Shaping a nanobody against a HesB/YadR/YfhF family protein

The target is a HesB/YadR/YfhF family protein from Bacillaceae, or possibly one domain of it: MMFSITSPVVKLYKDELGLKQGDGLQLFCRYAGSESGLCIGVEKGKPTEEDYVQEIDGIHFYVKPHEVWFVEKMSMDYDDIDEQFTINLPSIA

The starting nanobody, numbered sequentially like the target, is: QVQLVESGGGLVQAGDSLRVSCAGSGFSFALYDLGWFRQAPGKEREFVASITPSNSTYYADSVRGRFTISRDNAESMMYLQMNSLKPEDTAVYYCAADLRVYIGELYEEDVDYWGQGTQVTVSS

The two are predicted to dock like this:
């Protein structure tokens, strides 16, 4: 299982959340409350030994084991020129 | 300091159109889920529409097909184009921002920042 987050996205999170090297950001699945709705959330936190962790530009992006299926093949990108954020989440699309 | 400021509300007739705007400052606008909620007198605040950083949009059933949400990250603006307005659309409209990237409706309890609201009144 693998997800990708580009450096421009990581920079946005670093700047917005004041993140430092070694800090963690959780990717998590959340029930949206509407019919069949699922959503992805991002939140500061610290991974445990059981978590899937992907270090990108010094930030530990992590996912709880039971949610790995949710982020499989996810991608996040940000185009500074067009100021366009792109997220692709194939597991639920 | 974070601010969300709504504008464009007013009094209109049923069947009219109106565009409300939300200006954001003090945060990385492009990173946030953005949305509109509304509250009619004597009612709970309800979800109207939301738009993700990747421009996916979601609408409450009561407004689907009549309202269009959009965002302009370069200008830090979000818009709600309201067409075919009905008296039941009368409410204070609030813009909302939530850092957590959601694919789906924006939950009121997860909103990080709220605007002060703009009144929309639709007379019959």
């Amino acid at each position: 299982m693998m997800f990708s987050i580009t450096s421009p996205v990581v920079k946005l999170y670093k700047d917005e959340l004041g993140l430092k090297q070694g800090d963690g950001l959780q990717l998590f699945c959340r029930y949206a409350g509407s019919e069949s709705g699922l959503c992805i959330g991002v939140e500061k936190g610290k991974p445990t030994e059981e978590d899937y962790v992907q270090e990108i530009d010094g930030i530990h992006f992590y996912v709880k084991p039971h949610e790995v299926w949710f982020v499989e093949k996810m991608s996040m990108d940000y185009d500074d020129i067009d100021e366009q954020f792109t997220i692709n989440l194939p597991s639920i699309a | 300091q974070v601010q969300l400021v709504e504008s464009g509300g007013g009094l209109v007739q049923a069947g009219d159109s109106l565009r409300v705007s939300c200006a954001g400052s003090g945060f990385s606008f492009a990173l946030y889920d953005l949305g509109w909620f509304r509250q009619a007198p004597g009612k709970e605040r309800e979800f109207v529409a939301s738009i993700t950083p990747s421009n996916s949009t979601y609408y409450a059933d009561s407004v689907r097909g009549r309202f269009t949400i959009s965002r302009d990250n370069a200008e830090s603006m979000m818009y709600l184009q309201m067409n075919s307005l009905k008296p039941e659309d009368t409410a204070v409209y609030y813009c909302a921002a939530d850092l957590r990237v959601y694919i789906g409706e924006l939950y009121e309890e997860d909103v990080d920042y709220w605007g002060q609201g703009t009144q929309v009144t639709v007379s019959s």

All structures and effects on binding described here are computed predictions, not measurements.

The first design makes P53I in the nanobody's CDR2, and the modelled interaction is essentially unchanged. P53 rests on F85 in a target strand, and isoleucine keeps that contact while also reaching I87. The added hydrophobic contact brings no clear gain, so the starting design remains the parent sequence, to which new mutations are applied.

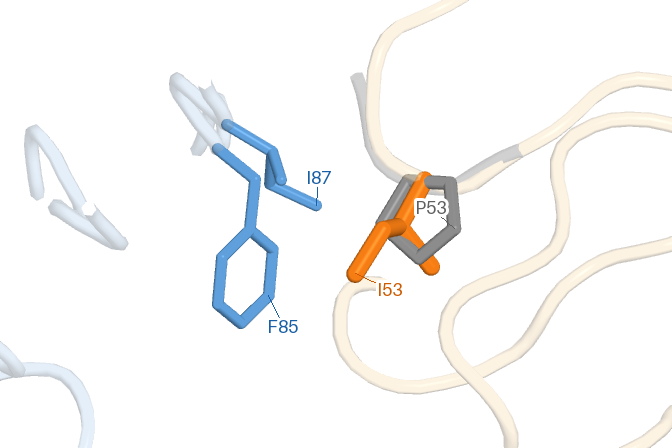
P53I beside target F85 and I87, with the old side chain gray, the new one orange and target residues blue. These views use one predicted model apiece and draw its polar contacts as dashes; the description keeps to bonds found in a majority of the models.

E105W, in CDR3, is predicted to be tolerated, without benefit. The glutamate only grazes target A32 and S34, and the tryptophan only grazes S36, so the large ring finds little to cover. Elsewhere, target E35 gains a salt bridge with binder R64 but also comes near the like charge of binder D61. E105 stays.

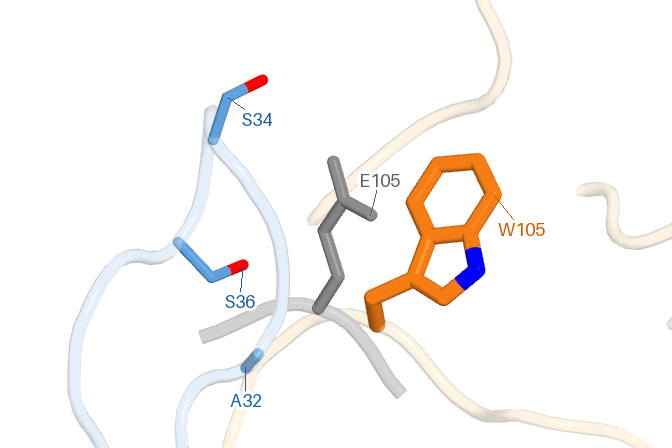
E105W with target A32, S34 and S36.

Also in CDR3, I103W is predicted to boost binding. The isoleucine lies against target L89 and I92, whereas tryptophan settles on I40 and I87, which belong to two different strands. Its broad ring probably covers this hydrophobic surface better. Binder R100 also gains a backbone hydrogen bond with target V42 and no longer sits close to the positive R30, although binder V101 and Y102 give up some packing. W103 enters the parent sequence.

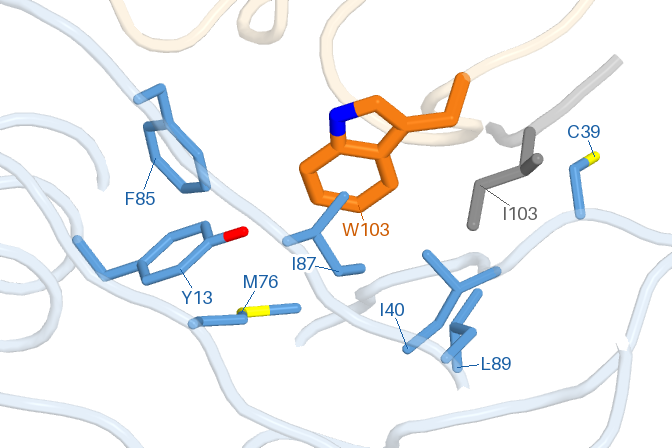
I103W among target residues including I40, I87 and L89.

With S28D, in CDR1, the modelled interaction gets weaker. S28 packs against E16 on a target helix and hydrogen bonds to it through both side chain and backbone. Aspartate keeps only the backbone bond, and a negative charge is a poor neighbor for glutamate. CDR3 also loses backbone bonds to target I40 and V42 while gaining one to A32. The mutation is dropped.

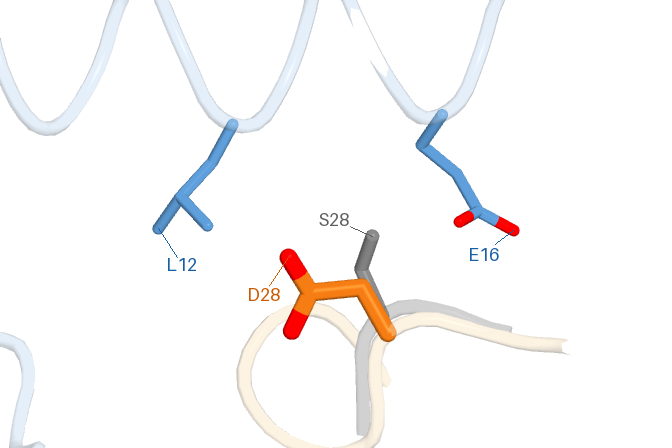
S28D with target L12 and E16.

S28I, at the same position, is favored by the calculation. Isoleucine retains the backbone bond to target E16 and packs against L12, D15 and E16. Even charged residues have nonpolar carbons to lean on, and covering more of the helix appears to be worth more than the serine's hydroxyl bond. In CDR3, the backbone bond to target V42 passes from R100 to V101, and the one to I40 from Y102 is lost. I28 is carried forward.

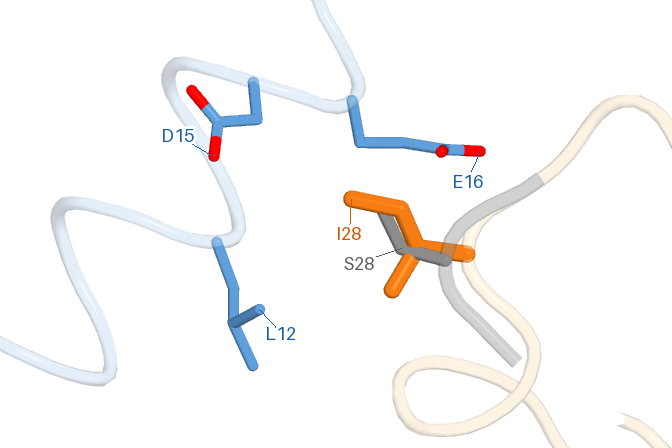
S28I against target L12, D15 and E16.

Y107L, in CDR3, leaves predicted binding about where it was. The tyrosine lies on target A32 and G33, which leucine hardly reaches, while binder P53 gains a backbone bond with target F85. The ring's packing seems dispensable, but leucine offers no advantage, and the parent sequence keeps Y107.

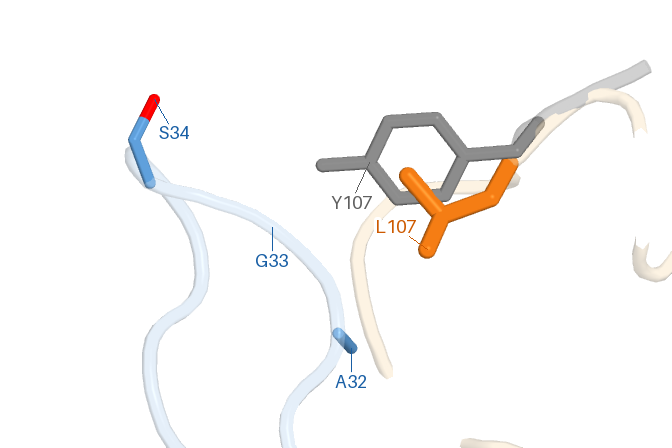
Y107L near target A32, G33 and S34.

The calculation is similarly indifferent to E105P. In the current parent sequence, E105 has become closely engaged with the target loop from A32 to S36, making a web of hydrogen bonds but lying near the negative E35. Proline simply packs on S36. Losing the bonds may be offset by removing the repulsion. The mutation is not kept.

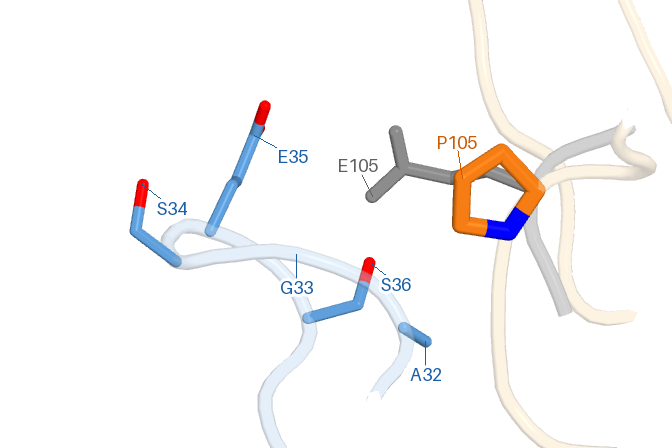
E105P along the target loop from A32 to S36.

Y102S, in CDR3, is predicted to diminish binding. The tyrosine packs against target R30, and serine keeps contact and even adds a hydrogen bond to it. However, binder Y58 and E105 lose contacts with target S36. The ring may help support the surrounding interface in a way that a small polar group cannot. Y102 is retained.

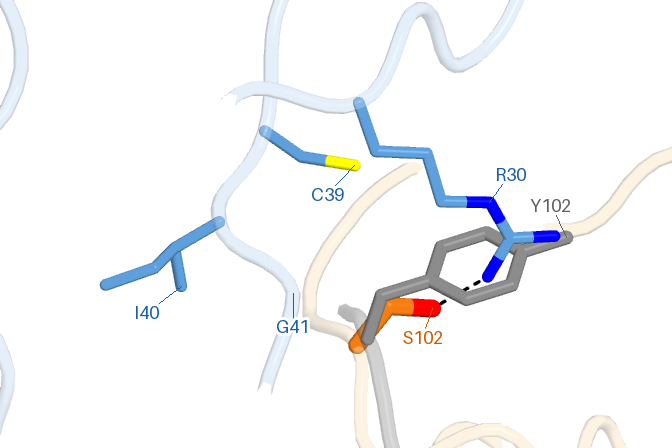
Y102S with target R30, C39, I40 and G41.

L31V, in CDR1, is disfavored by the calculation. Leucine spans L12, Y13 and E16 on the target helix and F85 on a strand. The shorter valine touches L12 and E16 but misses both aromatic residues. Hydrophobic character alone is evidently not enough here, and the longer reach of L31 is kept.

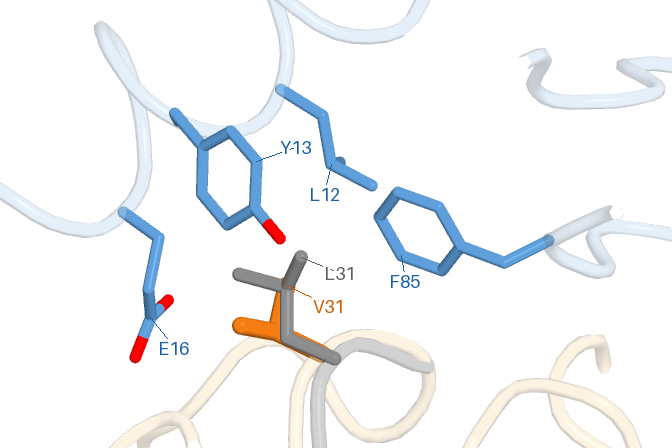
L31V among target L12, Y13, E16 and F85.

The next design combines S54G in CDR2 with R100E and V101I in CDR3, and the modelled interaction gets weaker. Position 54 has only glancing contact before and after. R100 brushes target V42, whereas E100 finds no steady partner. I101 keeps the valine's contacts with target Y13 and V42 and adds L17, but binder W103 loses a backbone bond to I40. The loss cannot be assigned to any one mutation, and none is kept.

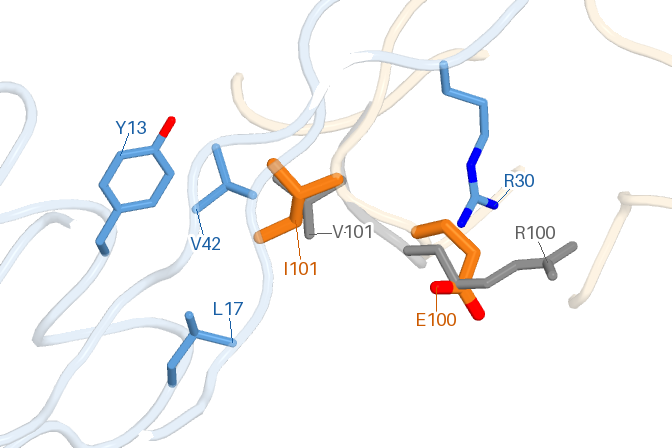
V101I and R100E with target Y13, L17, R30 and V42.

Combining R100E, V101I and Y102S is predicted to be damaging. Again E100 lacks a stable partner and I101 reaches target L17. S102 replaces the ring's packing on target R30 with a hydrogen bond, and binder D110 loses its salt bridge to that arginine. Y102S was unfavorable alone and could account for the result, so we learn little about the other two. The parent sequence is unchanged.

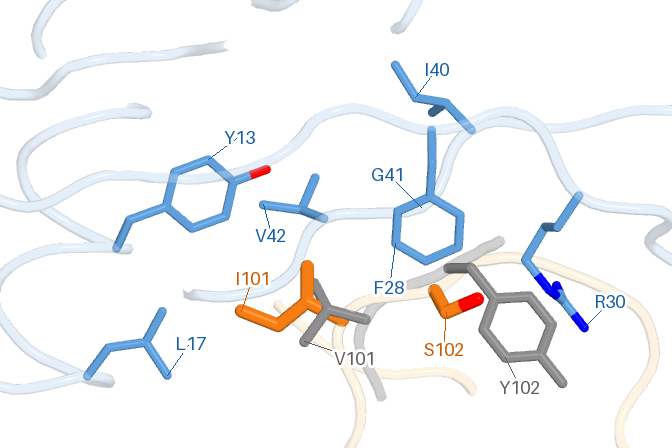
V101I and Y102S with target residues including Y13, L17, R30 and V42.

Y107N is predicted to be advantageous. The asparagine only skims target Y31 and A32, giving up the tyrosine's packing on A32 and G33, so its own contacts do not explain the gain. CDR3 rearranges around it: L99 meets target L17, V101 replaces Y102 against R30, and the backbone bond to V42 returns to R100. Perhaps a small polar residue lets the loop settle better than tyrosine or leucine does. N107 joins the parent sequence.

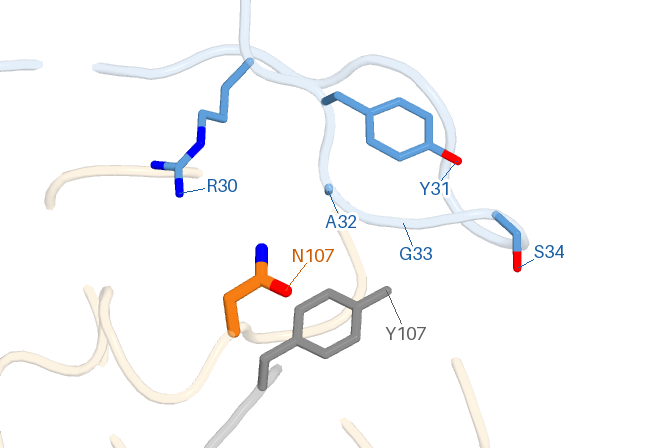
Y107N beside target residues R30 to S34.

S54D has no clear effect on predicted binding. The serine sits loosely along the target strand from Q84 to I87. Aspartate packs on F85 and I87, but these nonpolar residues offer its charge no partner, and binder P53 loses a backbone hydrogen bond to Q84. S54 remains.

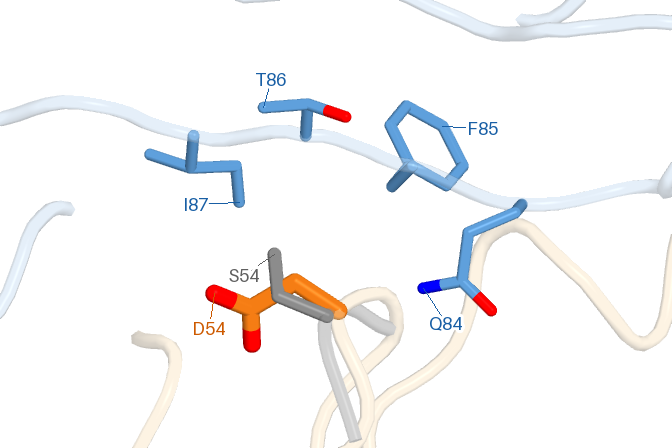
S54D along target Q84, F85, T86 and I87.

When N55G in CDR2 is made together with R100E and E105P, the modelled interaction gets stronger. G55 gives up the asparagine's hydrogen bond to target Q84, while neighboring S54 gains a bond to the backbone of F85. E100 now packs on target F28, C39 and G41 and forms a salt bridge with R30, and binder V101 pairs its backbone with I40. P105 rests on target E35 and S36, keeping a backbone bond to S36 without the glutamate's repulsion from E35.

Both charge changes make chemical sense, but no single mutation can take the credit. E105P was neutral alone, and R100E found no partner in two earlier combinations, which suggests that their value depends on how the loops sit. All three are carried forward.

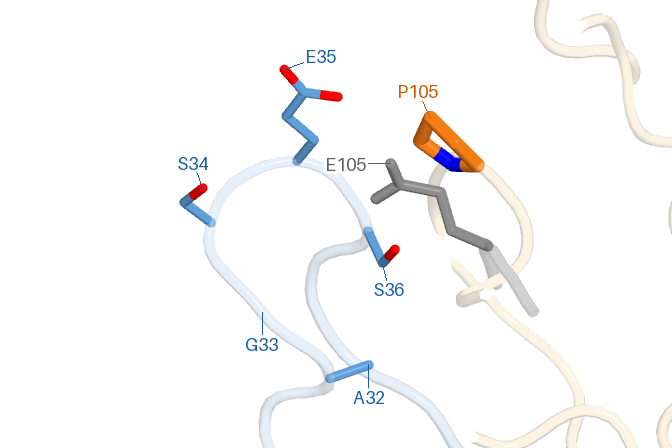
E105P with the target loop from A32 to S36.

S54F is strongly disfavored by the calculation. By now S54 is hydrogen bonded to target Q84 and, through both its backbone and its hydroxyl, to the backbone of F85. Phenylalanine trades all of this for packing on F85, T86 and I87, and binder Y102 and P105 lose contacts with the loop around S36. The bulky ring probably prevents the close approach that backbone pairing needs. The serine is kept.

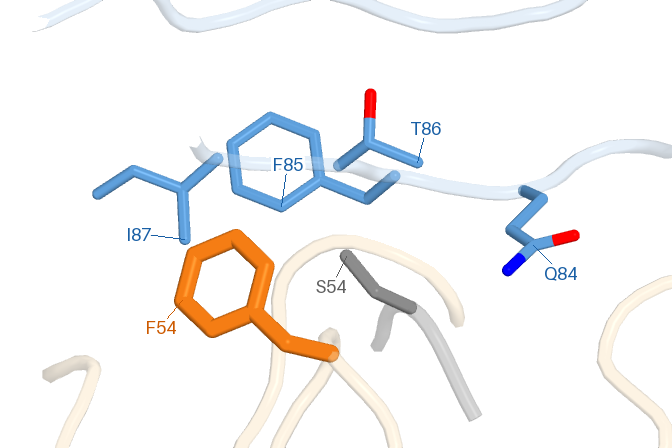
S54F against target Q84, F85, T86 and I87.

N107L is predicted to diminish binding sharply. In this parent sequence, N107 packs on target A32 and hydrogen bonds to its backbone. Leucine is similar in size but has no polar group for that bond, and it hardly touches A32. Binder S54, E100 and Y102 lose contacts too. Leucine was an even exchange for tyrosine earlier, but it is a poor substitute for asparagine, which stays.

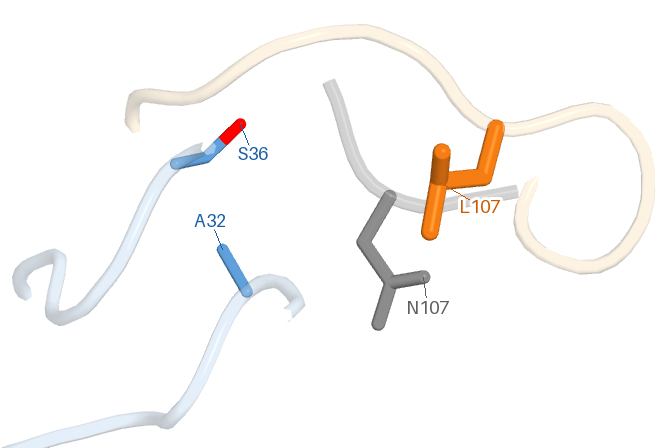
N107L near target A32 and S36.

S54G, V101I and Y102S together make the modelled interaction weaker. G54 loses the serine's hydrogen bonds to target Q84 and F85. I101 merely reproduces the valine's contacts with I40 and I87. S102 loses the ring's packing on A32, S36 and C39, and binder P105 lets go of E35 and S36. The changes at 54 and 102 are the likelier causes, though this design cannot separate them. It is set aside.

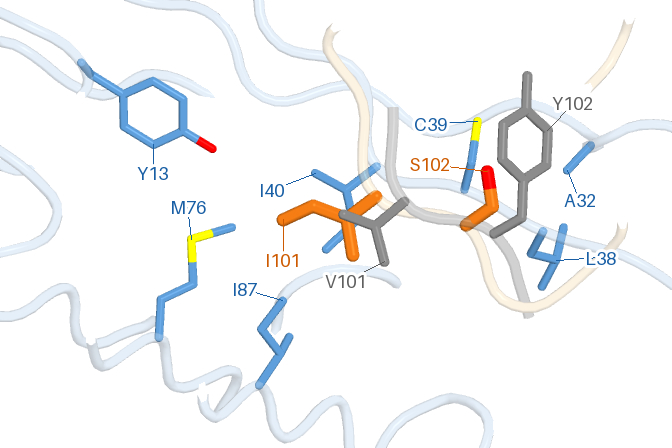
V101I and Y102S with target residues including A32, C39, I40 and I87.

With N107F, the modelled interaction gets much weaker. Phenylalanine still packs on target A32 but cannot hydrogen bond to its backbone. The nanobody shifts on the target, and binder S54, L99 and E100 lose contacts with F85, V42 and F28, respectively. As with leucine, a nonpolar replacement seems to unsettle the wider interface, so N107 is retained.

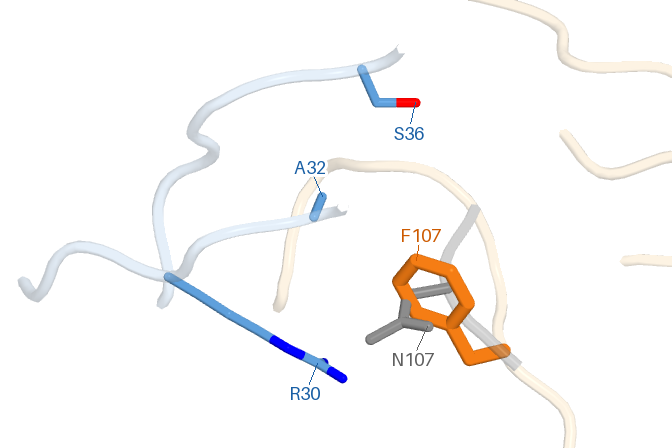
N107F with target R30, A32 and S36.

The best design overall carries S28I, N55G, R100E, I103W, E105P and Y107N. It is predicted to bind far better than the starting nanobody, with a confidently modelled interface. Its sequence is: QVQLVESGGGLVQAGDSLRVSCAGSGFIFALYDLGWFRQAPGKEREFVASITPSGSTYYADSVRGRFTISRDNAESMMYLQMNSLKPEDTAVYYCAADLEVYWGPLNEEDVDYWGQGTQVTVSS

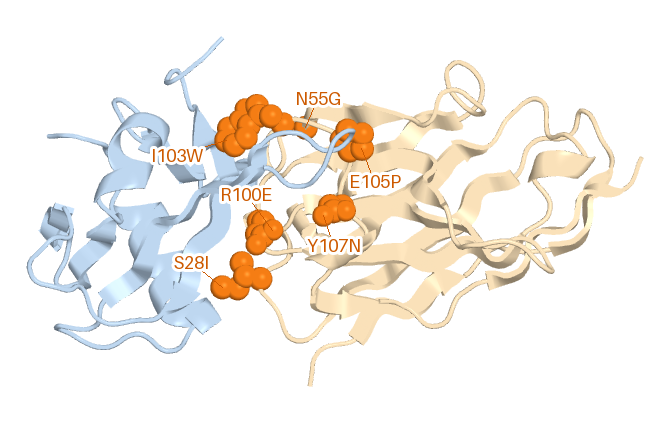
The final complex, with the target pale blue, the binder pale orange and side chains that differ from the start as orange spheres.

Against this target, the predictions favor hydrophobic side chains with enough reach at two places. On the helix bearing L12 to E16, they favor binder I28 and L31, the latter extending to target F85. On the surface around target I40, they favor tryptophan at binder position 103, with Y102 beside it covering A32, S36 and C39.

Where the target offers its backbone, the predictions favor small polar residues: binder S54 against F85 and N107 against A32. CDR3 also makes backbone bonds to target L38 and I40. The final model meets the positive R30 with binder E100 and D110 and places an uncharged proline beside the negative E35, although the support for E100, P105 and G55 comes only from their combination.

The changes to avoid in the binder are an acidic residue at 28 next to target E16, shortening L31, shrinking Y102 to serine, a bulky ring at 54, and leucine or phenylalanine in place of N107. Extra packing alone, as with isoleucine at 53, need not improve predicted binding, and it can be costly when it displaces hydrogen bonds to the target's backbone.